The starting design was a 69-residue minibinder modelled against a phage tail assembly chaperone from Marinobacterium.

Target: MADLTRDQVLTADDRKTKTVKVDEWGKGATLTVITWNAKQRDQFDTYVYETKDDDKNLRSLFVAISVIDPETRKQKFTLQDIEALNDKAEAPLTRLWEAAMELNPVLTSQFEEIAKNS

Starting binder: QLRELKMKPKNPHQRRIYLAYNLAVMWYGSKIRRQLEENPGDEEEIARLYREYNEMMDRLEEALEKSAQ

The two are predicted to dock like this:
Amino acid sequence: MADLTRDQVLTADDRKTKTVKVDEWGKGATLTVITWNAKQRDQFDTYVYETKDDDKNLRSLFVAISVIDPETRKQKFTLQDIEALNDKAEAPLTRLWEAAMELNPVLTSQFEEIAKNS
Amino acid sequence: QLRELKMKPKNPHQRRIYLAYNLAVMWYGSKIRRQLEENPGDEEEIARLYREYNEMMDRLEEALEKSAQ
């Protein structure tokens, strides 16, 4: 493998998506979940660092960060939507969260950081 | 069925361990529930999920123990 140029790095298609059925929100409806870019990861890290009891909102946090418009790849939600998402039916929210966790192996990355600081 | 931490985090390192612990409980809880709903007779897969969960939780509890030194 040769050393990559600046342009090869910046133009490489390095993100994956998953389509999730959310029939509870519309007949045949789907939403798209994506592997995080650095900006999305920063949203996650900042939120969990600032929230003292962060285990209460983790499912909706993953959904708010991870769900995007498939054509533009822009996020559909903001972190201000977390409370509204918490009011939605559990099943479709859980399916979205599971897809986000599969695409973004946060557990593995947290273990790596834990090992560094031990 | 699933483990629970009794301790509250005191610093950023412990906060990271606590986050990983909570995520692992949620993740494996969801995976085991779905396995039981969809394929309850696949005892090998259920056992594999519990084993994976317990191994991860053991590592996290060890890390937390060391952080309290």
């Amino acid at each position: 493998m040769a050393d990559l140029t600046r342009d090869q790095v910046l133009t490489a298609d390095d993100r994956k998506t998953k389509t999730v059925k959310v029939d509870e929100w519309g007949k045949g409806a789907t939403l798209t979940v994506i592997t995080w870019n650095a900006k999305q990861r920063d949203q996650f890290d900042t939120y969990v660092y600032e929230t003292k009891d962060d285990d209460k909102n983790l499912r909706s946090l993953f959904v708010a960060i991870s769900v995007i418009d498939p054509e533009t790849r822009k996020q559909k939600f903001t972190l201000q939507d977390i409370e509204a998402l918490n009011d939605k039916a559990e099943a479709p929210l859980t399916r979205l969260w599971e897809a986000a966790m599969e695409l973004n192996p946060v557990l593995t990355s947290q273990f790596e950081e834990i090992a560094k600081n031990s | 069925q699933l483990r629970e931490l009794k301790m509250k985090p005191k610093n950023p390192h412990q906060r990271r361990i606590y986050l990983a612990y909570n995520l692992a409980v949620m993740w494996y809880g969801s995976k085991i529930r779905r396995q039981l709903e969809e394929n309850p007779g696949d005892e090998e897969e259920i056992a594999r999920l519990y084993r994976e969960y317990n191994e991860m939780m053991d590592r996290l509890e060890e890390a937390l123990e060391k952080s309290a030194q």

Binder helix 1 formed most of the interface. Its Leu19, Leu23, Met26 and Trp27 lay against a largely hydrophobic, helical target surface, while Arg33 and Arg34 paired with target Glu90 and Glu98. Helix 2 covered target Phe111. Binding was never measured; all structures and outcomes here are computed predictions. Each trial applied one or more swaps to the parent, the best binder design at that point.

## Trial 1

M56I replaced a helix 2 methionine that touched target Leu107 and Phe111. The swap was predicted to be neutral, and the parent was retained. Ile56 reached only Phe111, suggesting that the contact with Leu107 was dispensable.

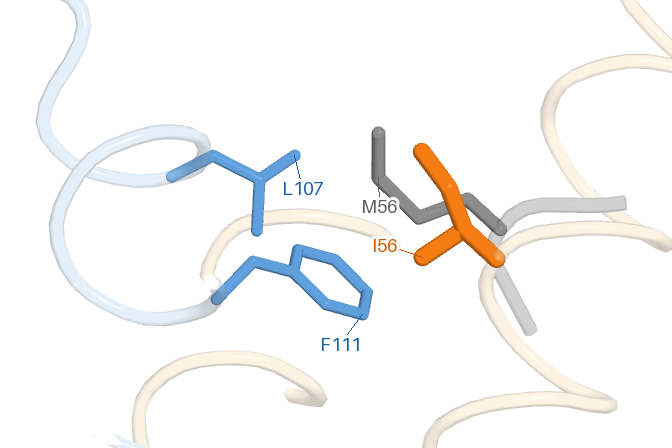
M56I, with the old side chain gray, the new one orange, and target Leu107 and Phe111 blue. Throughout, dashed lines are the polar contacts of just the one model drawn; the text counts only contacts that most of the models share.

## Trial 2

Binder Arg16, which hydrogen-bonded to target Gln110 and lay against Glu113 and Ile114, was changed by R16M. This was predicted to impair binding. Met16 touched target Val48 and Ile114 but lacked the hydrogen bond, and binder His13 lost its contacts. Either loss may have contributed.

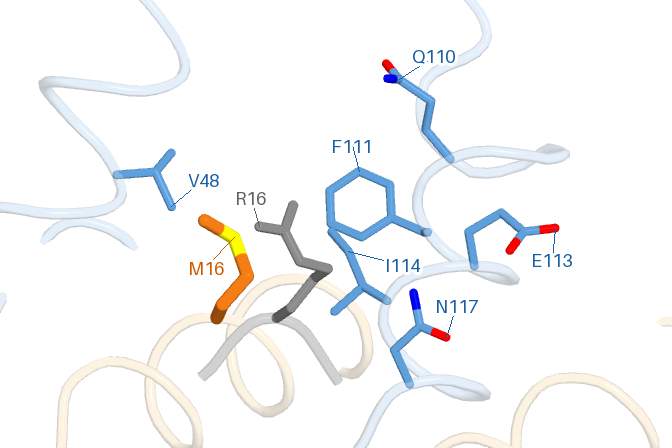
R16M among target Val48, Gln110, Glu113 and Ile114.

## Trial 3

L23F altered a leucine nestled among target Leu58, Phe62, Val106 and Leu107. The variant was far less likely to bind, by the model. It could not be placed reliably on the target, possibly because the rigid ring was too bulky for this pocket.

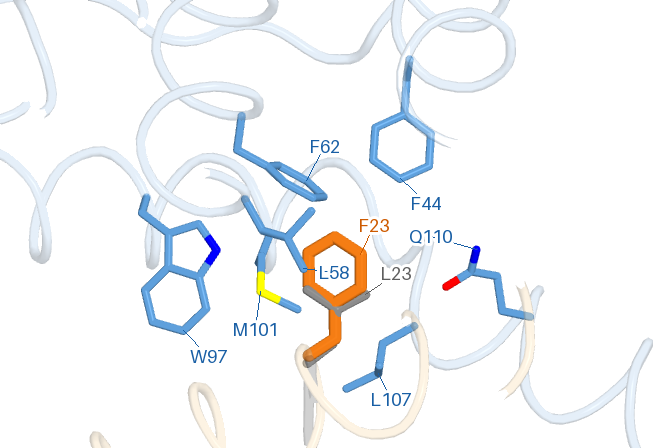
L23F with target Leu58, Phe62, Met101 and Leu107.

## Trial 4

R16H/A20L/A24I changed the arginine bonded to target Gln110 and two alanines: binder Ala20 grazed target Leu107, Gln110 and Ile114, and Ala24 rested on target Leu107. The set was predicted to be tolerated, without displacing the parent. His16 kept the hydrogen bond, and Leu20 and Ile24 both reached target Phe111. The added packing brought no net gain, perhaps offset by binder Leu19 leaving target Phe44.

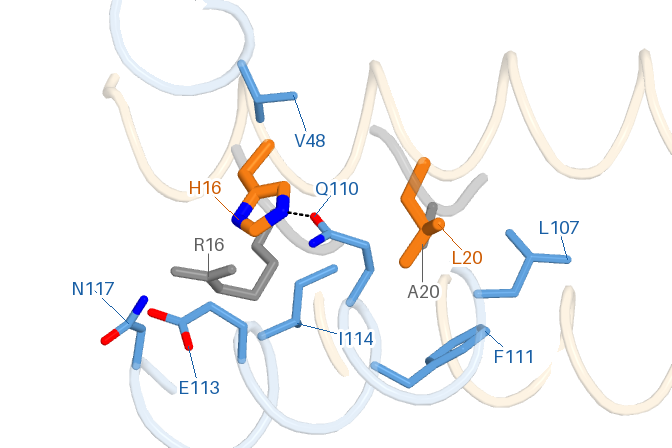
R16H/A20L beside target Gln110, Phe111 and Ile114.

## Trial 5

In N22S/R33W/L60Y, the original asparagine brushed target Leu58, the arginine paired with target Glu90, and the leucine touched target Phe111. The combination was predicted to be strongly deleterious. Ser22 and Tyr60 gained hydrogen bonds to target Asp55 and the Leu107 backbone, respectively, but Trp33 found no stable partner, and binder His13 and Arg16 left target Ile114. The lost salt bridge and packing may have outweighed the gains.

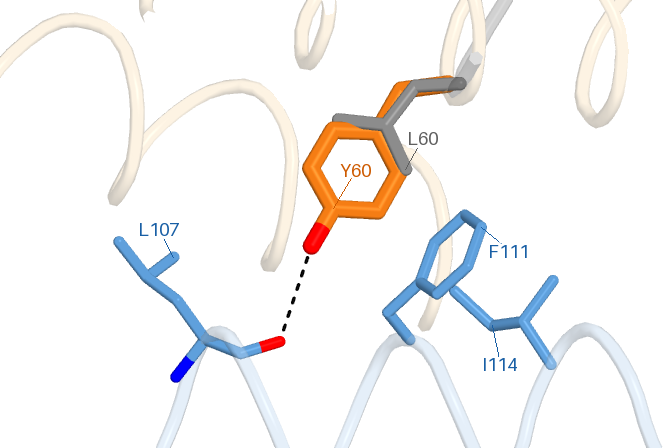
L60Y near target Leu107, Phe111 and Ile114.

## Trial 6

L23I exchanged the leucine contacting target Leu58, Phe62, Val106 and Leu107 for its isomer. It underperformed the parent in silico. Ile23 met only target Met101 and Leu107, suggesting that branching nearer the backbone fitted the pocket less well despite similar hydrophobicity.

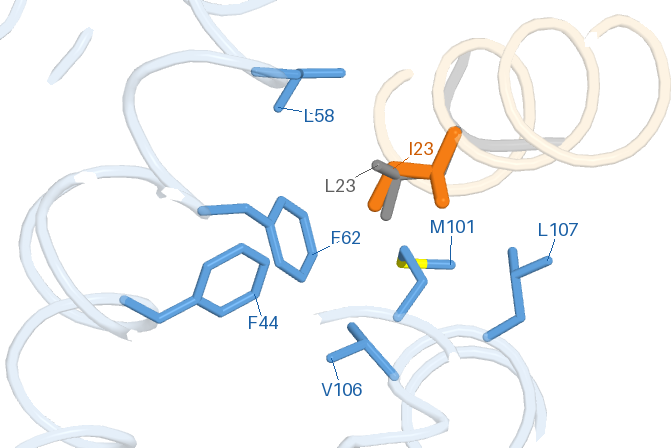
L23I amid target Leu58, Phe62, Met101 and Leu107.

## Trial 7

H13R/L23V/R59N replaced a histidine on target Ile114 and Asn117, the pocket leucine, and an arginine on target Phe111. Binding was predicted to be severely impaired, and no dependable bound arrangement emerged. Valine may have underfilled the pocket, although its effect was not isolated.

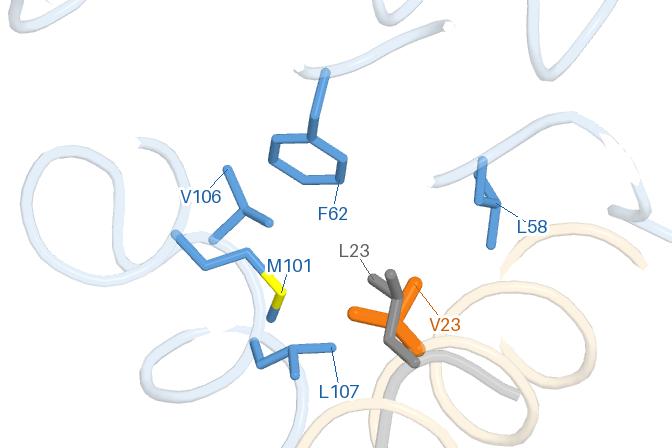
L23V with target Leu58, Phe62, Val106 and Leu107.

## Trial 8

L19Q introduced an amide where leucine had touched target Phe44, Val48, Leu58 and Gln110. By the model, this design was less likely to bind. Gln19 retained only Val48 of those partners, probably because a polar group suited the mostly nonpolar patch poorly.

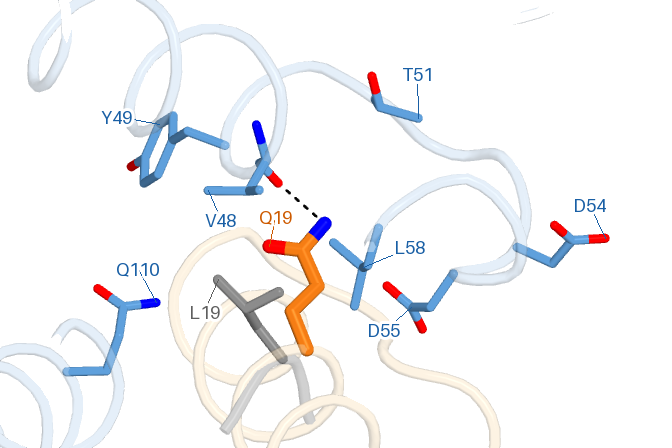
L19Q facing target Val48, Leu58 and Gln110.

## Trial 9

P12Q/L19W/L60V changed that same leucine, a proline against target Tyr49, and a leucine against target Phe111. Together the swaps were predicted to be damaging. Gln12 only skimmed Tyr49, and Val60 stayed on Phe111. Trp19 gained target Tyr47, Asp54 and a hydrogen bond to the Val48 backbone, but lost Phe44 and Gln110. Its bulk may have disturbed the fit, though the other swaps could share responsibility.

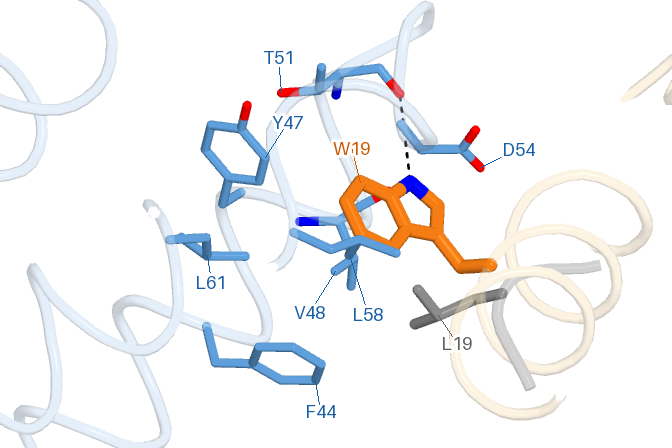
L19W among target Phe44, Tyr47, Val48, Asp54 and Leu58.

## Trial 10

A20M/L23N/S30V altered the lightly engaged binder Ala20, the pocket leucine, and a serine that touched target Trp97 and hydrogen-bonded to Glu98. The design greatly underperformed in silico, and its position on the target was unresolved. Burying polar Asn23 in a hydrophobic site was one plausible cause.

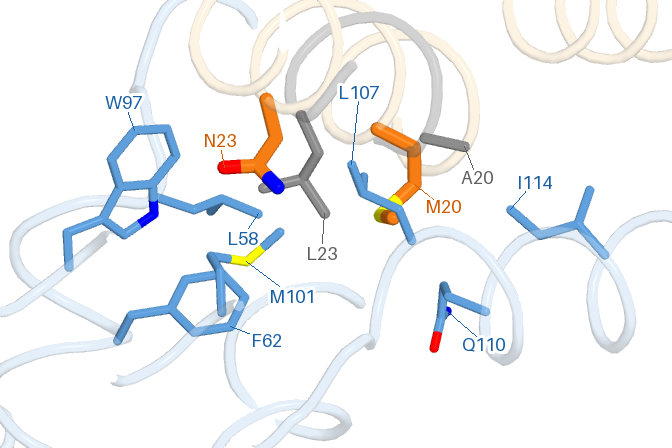
A20M/L23N with target Leu58, Phe62, Leu107 and Ile114.

## Trial 11

R34V replaced the arginine that formed a salt bridge with target Glu98. The swap was predicted to be deleterious. Short, uncharged Val34 scarcely reached the glutamate, suggesting that the charge pair had been useful.

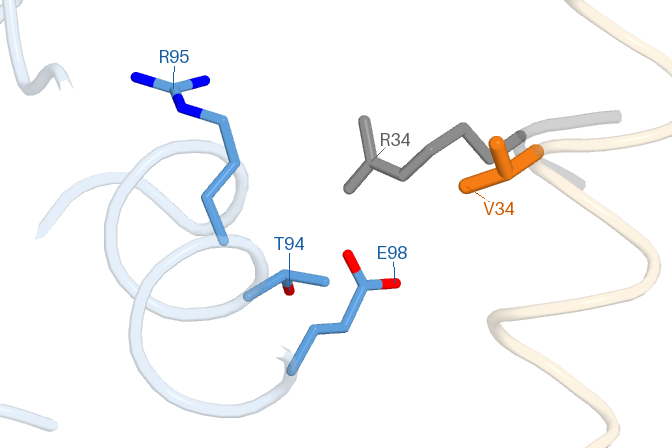
R34V near target Thr94, Arg95 and Glu98.

## Trial 12

K31Q changed a helix 1 lysine with no persistent target contact. It was predicted to improve binding, and the variant became the parent. Gln31 made only glancing contact with target Glu98, too little to explain the gain.

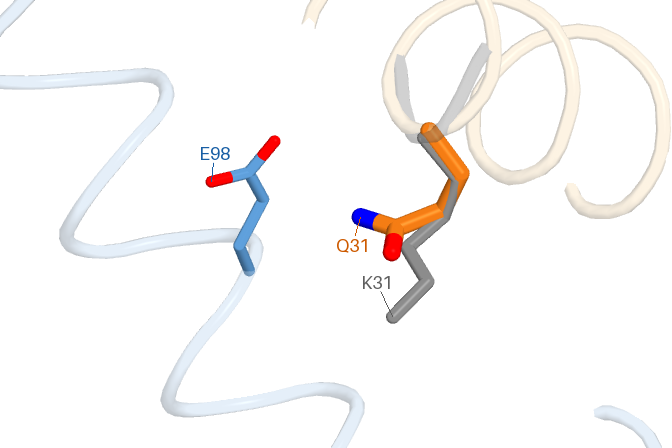
K31Q beside target Glu98.

## Trial 13

H13F/A20V/A68K replaced the histidine on target Ile114 and Asn117, the alanine grazing target Leu107, Gln110 and Ile114, and a helix 2 alanine without a steady partner. This design outperformed the parent in silico, and all three swaps were carried forward. Phe13 kept the histidine's partners, Val20 settled against target Gln110, Phe111 and Ile114, and Lys68 remained unengaged. Binder Leu23 also gained target Met101. Fuller hydrophobic packing was a likely reason, but no swap was tested alone.

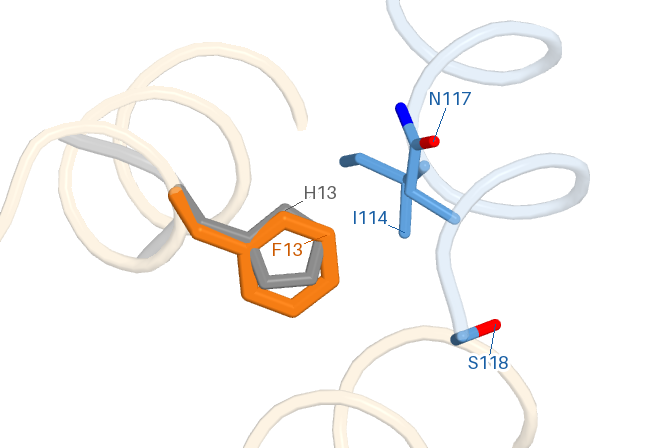
H13F with target Ile114, Asn117 and Ser118.

## Trial 14

M7F/N22K/M56I changed a loop methionine lacking stable contacts, an asparagine now hydrogen-bonded to target Asp55, and the methionine on target Leu107 and Phe111. The set was predicted to be advantageous and gave the new parent. Phe7 found no lasting partner, Lys22 brushed target Leu58, and Ile56 kept Phe111. Meanwhile, binder Arg15 gained a salt bridge to target Asp53 and a hydrogen bond to the Thr51 backbone. The benefit may therefore have been indirect; M56I alone had appeared neutral in the starting design.

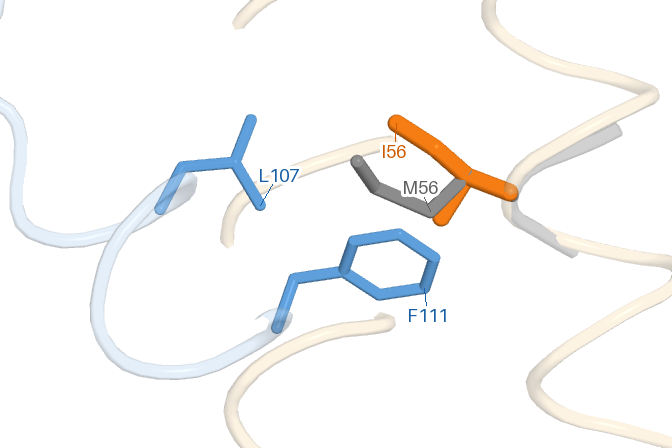
M56I next to target Leu107 and Phe111.

## Trial 15

P9A/L23I/L60M altered a loop proline that skimmed target Asp53, the pocket leucine, now on target Phe62, Met101 and Leu107, and the leucine on target Phe111. By the model, the variant was much less likely to bind. Ala9 had no steady contact, Ile23 lost Phe62, and Met60 added target Ile114. Binder Arg15 also lost its salt bridge. That loss, with a poorer pocket fit as in trial 6, may explain the decline.

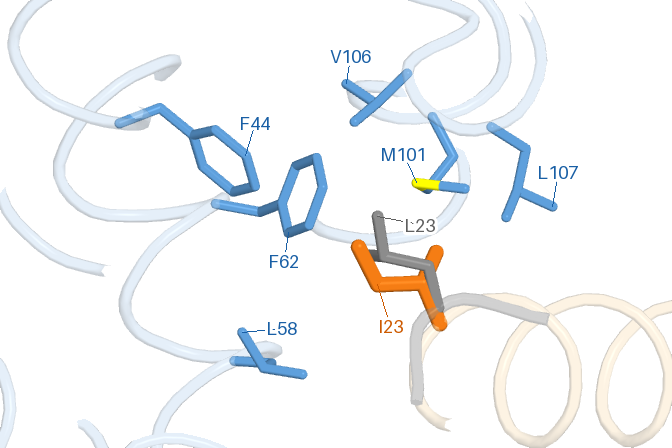
L23I among target Phe62, Met101 and Leu107.

## Trial 16

W27F/S30G/R34K replaced a tryptophan spanning target Trp97, Glu98, Met101, Glu102 and Leu107, the serine on target Trp97 and Glu98, and the arginine paired with that glutamate. The swaps were predicted to be highly damaging, so the parent stood. Phe27 touched only Trp97 and Gly30 disengaged, whereas Lys34 preserved the salt bridge. The smaller residues at 27 and 30 probably left too much target surface uncovered.

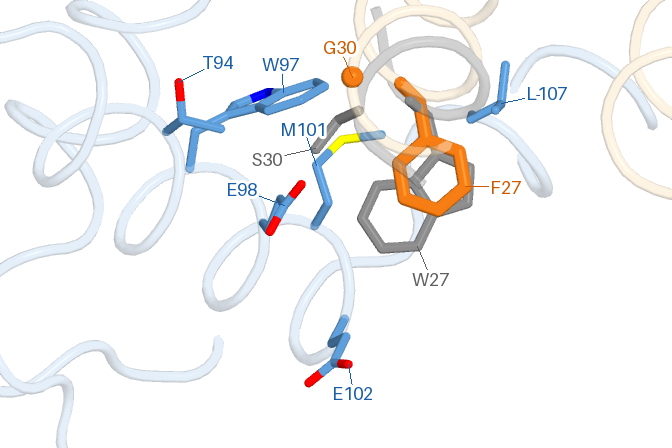
W27F/S30G facing target Trp97, Glu98, Met101, Glu102 and Leu107.

## Final design and target preferences

The best design came from trial 14 and carried M7F/H13F/A20V/N22K/K31Q/M56I/A68K. By the model, it was far more likely to bind than the starting design, and its interface was confidently predicted.

Final binder: QLRELKFKPKNPFQRRIYLVYKLAVMWYGSQIRRQLEENPGDEEEIARLYREYNEIMDRLEEALEKSKQ

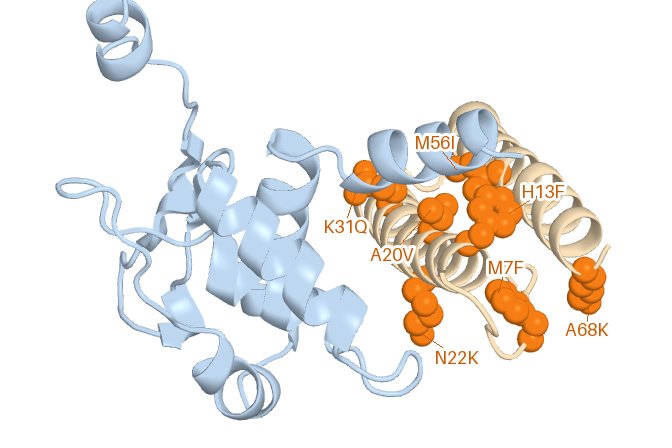
The final complex, with the target pale blue, the binder pale orange, and side chains differing from the start as orange spheres.

The predictions favored a helix with a closely fitted hydrophobic center. Leucine was preferred at binder position 23, against target Phe62, Met101 and Leu107, and at position 19, against target Phe44, Val48 and Leu58. Binder Met26, which was never varied, joined Trp27 and Ser30 around target Trp97. Phenylalanine at 13 and valine at 20 appeared to suit the surface around target Ile114, on evidence from combined swaps, while position 56 accepted methionine or isoleucine against target Phe111.

Around this center, the predictions favored a hydrogen-bonding side chain at binder position 16 for target Gln110, and positive charges at 34 and possibly 15 and 33, facing target Glu98, Asp53 and Glu90, respectively. They disfavored aromatic or beta-branched replacements at 23, a polar residue at 19 and probably 23, and, more tentatively, smaller side chains at 27 and 30.